How does a binder grip a surface that offers mostly small side chains and exposed backbone? That is the problem at this site on a spore coat protein U domain-containing protein from Alphaproteobacteria, where strands and loops present glycine, alanine and valine among uncharged polar residues.

Target sequence: MRKYLLPIIAGAMAIGSTSAFALQASDNFQARITIQTSCIVTADDLDFGNVGVIVGGEAASANVDVNCSAGTAYTLSFDSASIVTSYNSSMVNGGSSVDYSAAISGGGGTGPATFTINGVLPNQVTPAAGIYTDNQTVYVNY

Starting nanobody: EVQLVESGGGVVQPGGSLRLSCVASRILVRDYPMAWYRQTPGNQRDWLATIFPKGDTLYADSVKGRFTVSRDNAKNTVYLQMNSLRPEDTALYYCRDIRDGYWGQGTLVTVSS

Computed backbone of the complex, before any changes:
């Protein structure tokens, strides 16, 4: 909004006038932001810790923290096609392996939430001592 | 003194169904991973299924699709629904609190024609 203020030049009113004048020009601007639909996911490692002889049923848990933009509905999965919520796999060390199963607790949400990946070792022959690993991905689908 | 008491075992024909119960005292089944195992004479206990505090479940391959673990938190009870039973499912069935390692005394399931 642009306005011209003319100063009042009136000699007869100079002493009795309480008018304050400023010469000014103005323009408007818009502050804007675009918030995109987005999610952040952070997963802890699924760590069975130190295990001696595997007798079956050894369990571990990992947290999965999800934070999405407001109103964004989401689901969790182990695959990019958003279908798999449990799997069987093996942690490996060279030519040796340890079998395990994993599942996600809960199906999804719309706000900040912590979910759990749970794992179990089935009955199996215990391999040689060492550190066994398996790389996996958890997806937040929105 | 955690106590786990299994029940519901019995004699059933092949293809039949049974539902086992595990009633817990001095722990809440909603707070711990609770599991079912079975044992045949001369063998180690075999892990079958676990239900986790948030209700998700994992199964051994030998029983996946035939057995279902569940629980009723109000009754402090864990269940094992066993369908399509086979003679090789004949065993003593145990409930376990995984965190503290407590065992029940077992309930016998016999599958015979």

All structures and binding effects here are computed estimates, and none has been tested experimentally. Numbering is sequential along each chain, not by an antibody scheme.

Initially, the binder's framework residues Tyr37, Arg45 and Trp47 engage the target around Gly56 and Asn123, while its Asp61 hydrogen-bonds to target Asn88. The binder's CDR2 loop covers the neighboring surface with Phe52, Lys54, Asp56 and Leu58. Each trial modifies the reference, meaning the best design so far, and is compared with it. Substituted residues always belong to the binder.

If Lys54 is changed to Gly, binding is predicted to be better. The lysine lies against target Ser105 and hydrogen-bonds to Thr116 and the Thr114 backbone, whereas glycine only grazes Ser105. Lost contacts cannot explain a gain, but perhaps glycine eases the loop's turn or avoids the cost of pinning down a long, charged side chain. This variant becomes the reference.

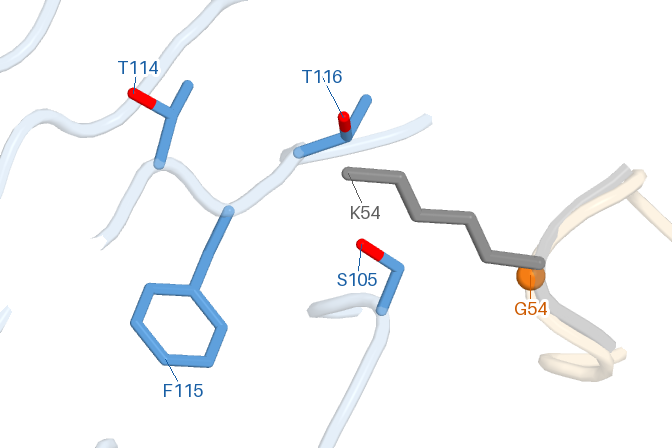
Lys54 to Gly beside target Ser105, Thr114 and Thr116, with the old side chain gray, the new residue orange and the target blue. Each close-up shows one of several predicted models, with close polar atoms joined by dashes; the text goes by what most predictions agree on, which may be fewer bonds.

Combining Phe52 to Tyr, Gly54 to Asn and Leu58 to Phe is expected to strongly disfavor complex formation. In the reference, Phe52 rests on target Asn118 and Val120, and Leu58 covers target Ser101, Ala102, Ala103, Gly119 and Val120. The variant cannot be placed reliably. Added bulk may crowd this patch, though no single substitution can be blamed.

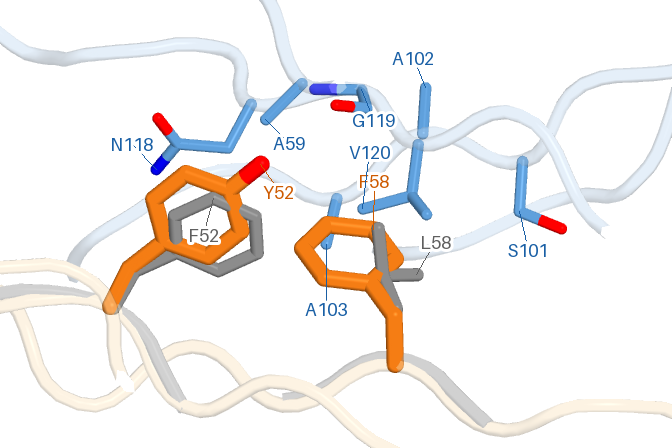
Leu58 to Phe and Phe52 to Tyr, overlaid on the reference pose near target Ala103, Asn118 and Val120.

The prediction for Leu28 to Ile, Leu58 to Thr and Ile98 to His is a large loss of binding. No dependable pose emerges. Binder Leu28 has no lasting contact and Ile98 only brushes target Gly57 and Ala59, so the well-packed Leu58 is the main suspect.

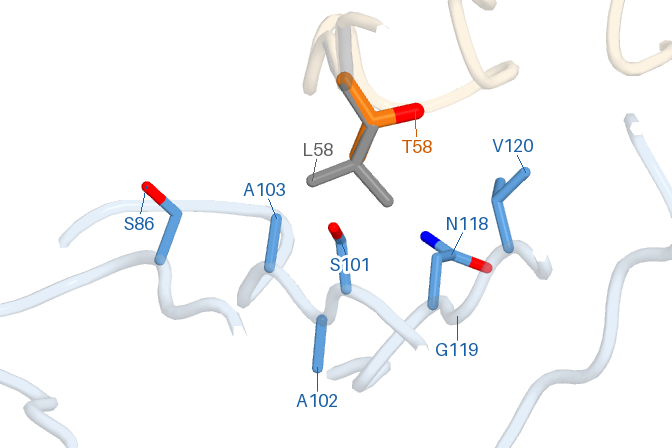
Leu58 to Thr, overlaid on the reference pose near target Ser101, Ala103 and Val120.

In modeled binding, the Asp56 to Met variant is severely impaired. The aspartate lies against target Ile104 and Ser105 and hydrogen-bonds to Asn118. Methionine's sulfur is a poor substitute for a carboxylate as an acceptor, which may be why the variant has no clear placement.

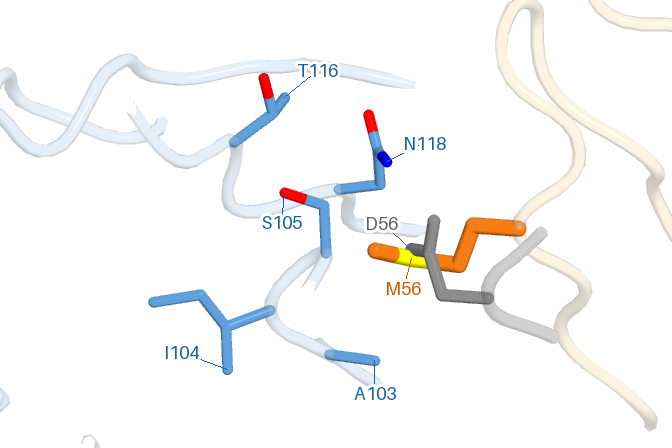
Asp56 to Met near target Ile104, Ser105 and Asn118.

If Phe52 to Gln, Leu58 to Trp and Ile98 to Tyr are made together, predicted binding is far poorer. Two side chains that meet target Val120 change at once, one turning polar and the other much larger. That plausibly spoils their packing, but the new contacts are too uncertain to read.

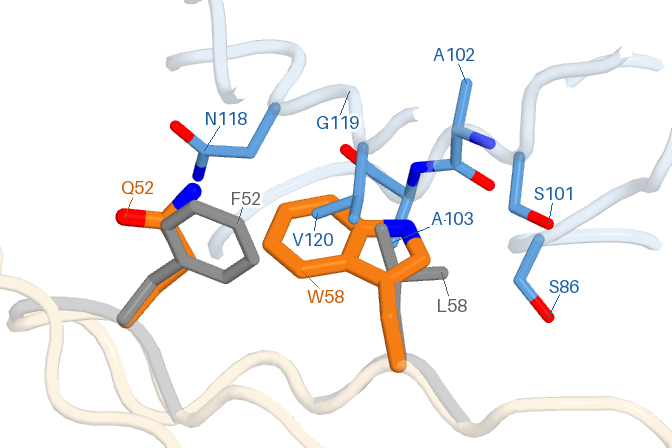
Leu58 to Trp and Phe52 to Gln, overlaid on the reference pose near target Ala103, Asn118 and Val120.

Leu58 to Thr alone is predicted to strongly disfavor complex formation. This substitution is thus enough to unsettle the pose. Threonine is shorter than leucine and carries a hydroxyl, so it probably covers target Ala103 and Val120 poorly.

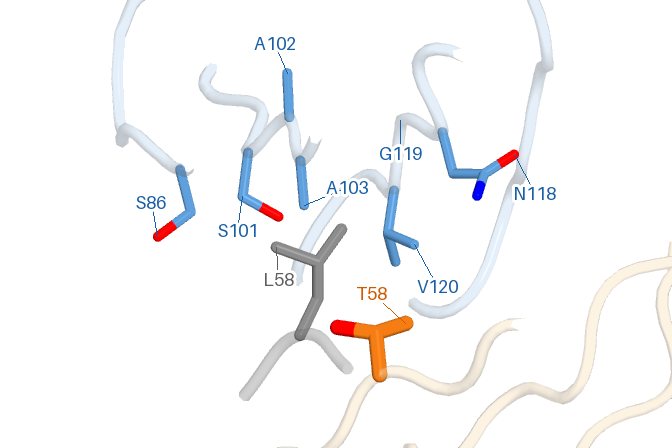
Leu58 to Thr near target Ser101, Ala102, Ala103 and Val120.

The computed result for Phe52 to Tyr, Thr57 to Phe and Ile98 to Leu is a large loss. Binder Thr57 only skims target Ala103 in the reference. A ring there, or an extra hydroxyl near target Asn118 and Val120, might not fit, but with no trustworthy pose the cause stays open.

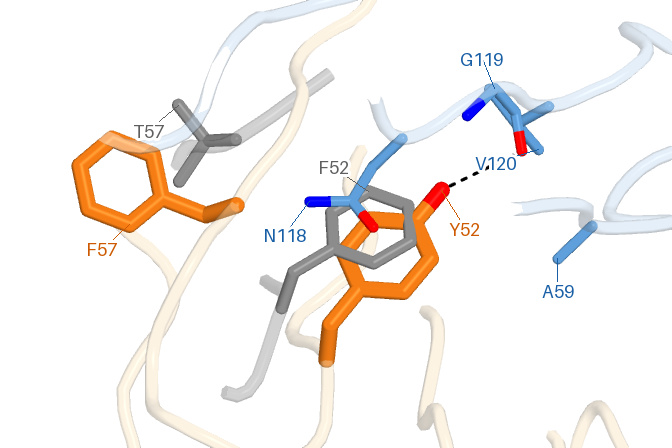
Phe52 to Tyr and Thr57 to Phe, with target Ala59, Asn118 and Val120.

Binding-wise, the Phe52 to His variant is predicted to be greatly impaired. Phenylalanine's packing on target Asn118 and Val120 gives way to no definite arrangement. Histidine is also aromatic, but smaller and more polar, suggesting that this spot needs a broad nonpolar face.

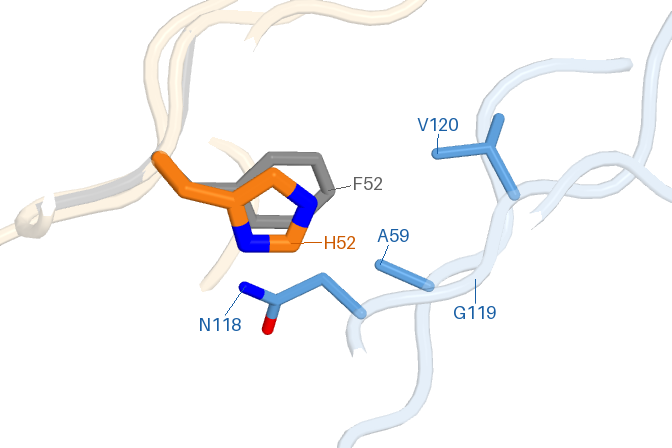
Phe52 to His, overlaid on the reference pose near target Asn118 and Val120.

If Asp56 is changed to His, binding is expected to be much poorer. The binder again lacks a reliable placement. Histidine can form hydrogen bonds, yet its ring probably cannot reproduce the compact carboxylate's approach to target Asn118.

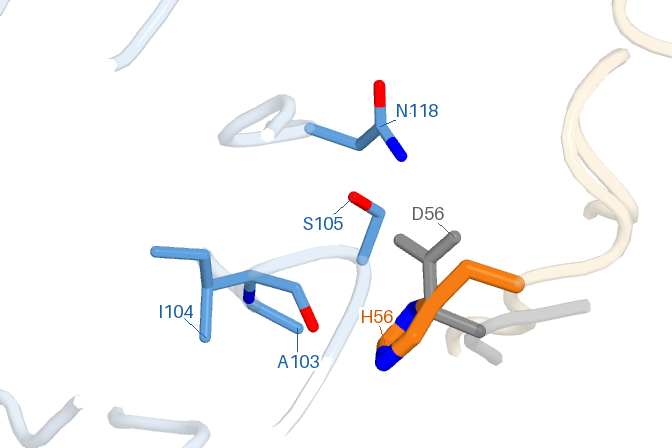
Asp56 to His near target Ile104, Ser105 and Asn118.

Together, Thr50 to Val, Phe52 to His and Asp56 to Met strongly disfavor the modeled complex. The latter two each unsettle the pose alone, so little can be learned about binder Thr50, which only grazes target Val120.

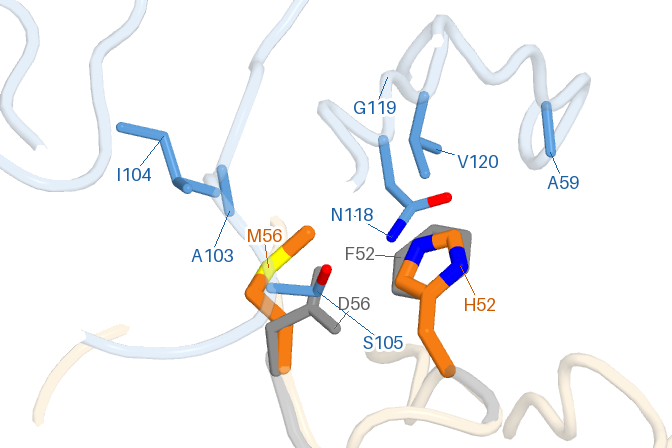
Phe52 to His and Asp56 to Met, overlaid on the reference pose near target Ser105, Asn118 and Val120.

The binding prediction for Tyr32 to Arg, Phe52 to His and Leu58 to Thr is a large loss. Binder Tyr32 makes no consistent contact. The other two substitutions, each damaging alone, suffice to explain why no convincing pose remains.

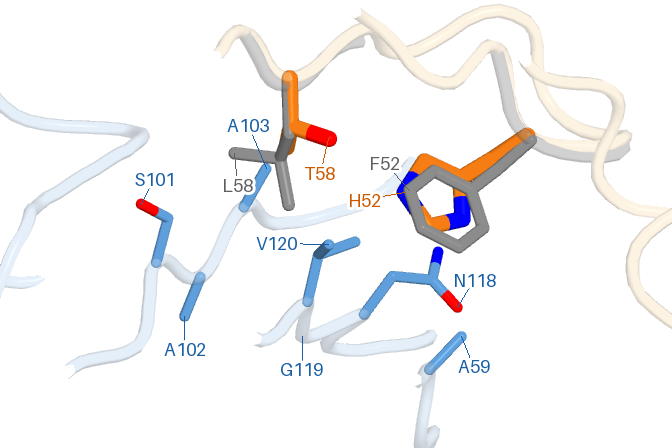
Leu58 to Thr and Phe52 to His, overlaid on the reference pose near target Ala103, Asn118 and Val120.

In predicted binding, the Pro33 to Asn variant is impaired. This CDR1 proline has no stable target contact and asparagine just reaches target Ala59, so contacts do not explain the loss. Proline's rigid ring may help hold the loop in shape.

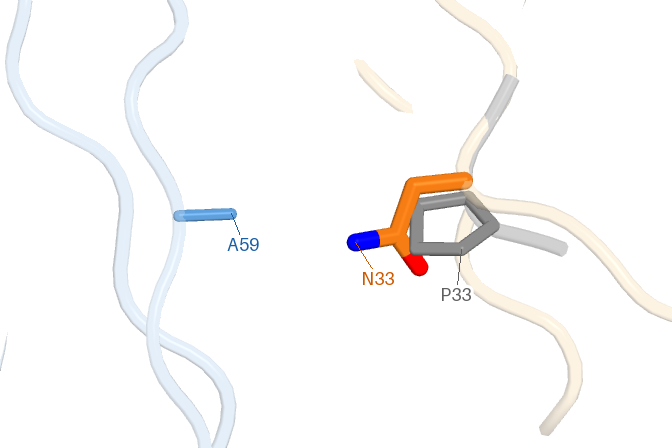
Pro33 to Asn near target Ala59.

If Phe52 to Ser, Leu58 to Trp and Ile98 to Glu are made, computed binding is far poorer. Serine removes the ring from target Asn118 and Val120, while tryptophan may overfill leucine's place. The pose is uncertain, and the effects cannot be separated.

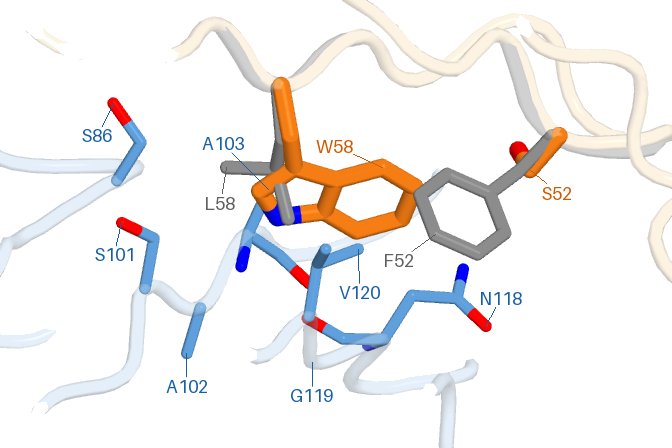
Leu58 to Trp and Phe52 to Ser, overlaid on the reference pose near target Ala103, Asn118 and Val120.

Combining Leu58 to Ala, Ile98 to Gln and Arg99 to Lys is predicted to disfavor complex formation. Alanine gives up leucine's packing, and the binder shifts. Its Gln98 hydrogen-bonds to the target Gly57 backbone and lies against Glu58 and Ala59. Binder Lys99 now brushes target Phe48 and Gly49, and binder Pro33 settles on target Ala59 through Ser61. These gains apparently do not repay the losses, which include binder Arg45's backbone hydrogen bond to target Asn123 and binder Trp47's packing on target Gly56 and Val120.

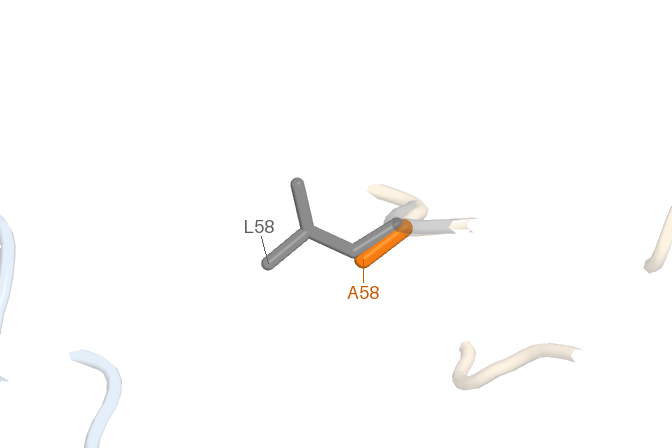
Leu58 to Ala, with the reference binder overlaid on the variant's pose.

The computed binding call for Ile98 to His is a loss. Isoleucine only skims target Gly57 and Ala59, whereas histidine presses on Gly57 and hydrogen-bonds to its backbone. The added contact leaves the result unexplained, although stripping water from a polar ring can cost more than a new bond returns.

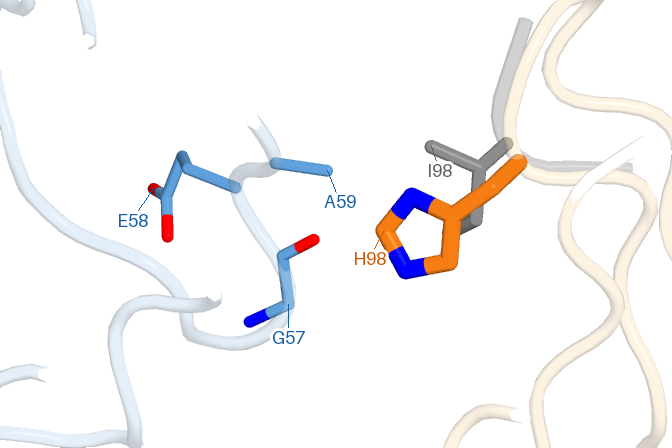
Ile98 to His near target Gly57, Glu58 and Ala59.

Binding-wise, the Leu58 to Val variant is expected to be severely impaired. Leucine's fit against target Ala103 and Val120 is replaced by no settled pose. Valine is nonpolar but one carbon shorter, which suggests that reach matters here.

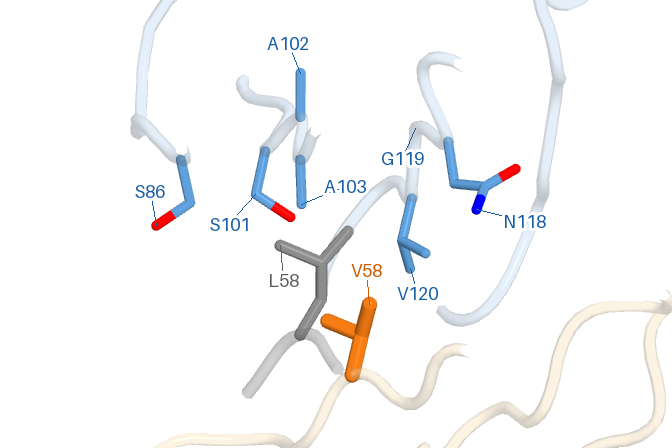
Leu58 to Val near target Ser101, Ala103 and Val120.

If Tyr32 to Arg, Gly54 to Glu and Leu58 to Ile are made, binding is predicted to be better. Where glycine hardly met the target, Glu54 lies against target Ser105 and Thr116 and hydrogen-bonds to Thr116 and Asn118. Binder Ile58 keeps all of leucine's partners, and Arg32, like the tyrosine, makes no lasting contact. Binder Phe52 gains packing on target Ala59, while binder Asp56 loses it on target Ile104. Glutamate's hydrogen bonds are a plausible source of the gain, but no variant isolates them. All three substitutions are kept.

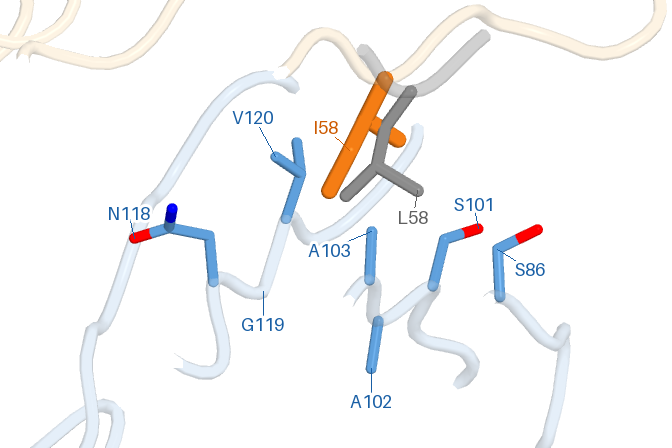
Leu58 to Ile near target Ser101, Ala103 and Val120.

The best design overall carries Tyr32 to Arg, Lys54 to Glu and Leu58 to Ile. It is predicted to bind far better than the start, with moderate confidence in its modeled interface.

Final sequence: EVQLVESGGGVVQPGGSLRLSCVASRILVRDRPMAWYRQTPGNQRDWLATIFPEGDTIYADSVKGRFTVSRDNAKNTVYLQMNSLRPEDTALYYCRDIRDGYWGQGTLVTVSS

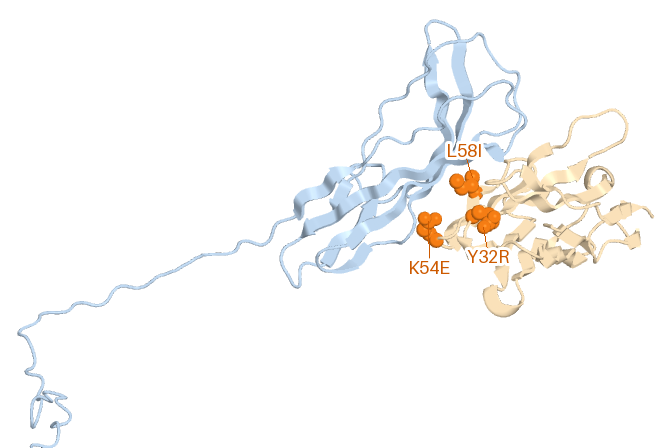
The whole final complex, with the target pale blue, the binder pale orange and the side chains that differ from the start as orange spheres.

The predictions favor a binder that covers the target around Ala103 and Val120 with closely sized nonpolar side chains: phenylalanine at 52 and leucine or isoleucine at 58. Beside them, they favor binder Asp56 hydrogen-bonding to target Asn118. At binder position 54, glycine beats lysine, and the best combination has glutamate reaching target Thr116 and Asn118. The binder's Tyr37, Arg45 and Trp47 carry the framework side of the interface, though they were never varied.

The predictions argue against histidine at 52, methionine or histidine at 56, and shorter side chains at 58. Aromatics at 58 also fare poorly, but appear only in combinations. Binder Pro33 and Ile98 are best retained, since the replacements that add contacts there still give poorer predicted binding.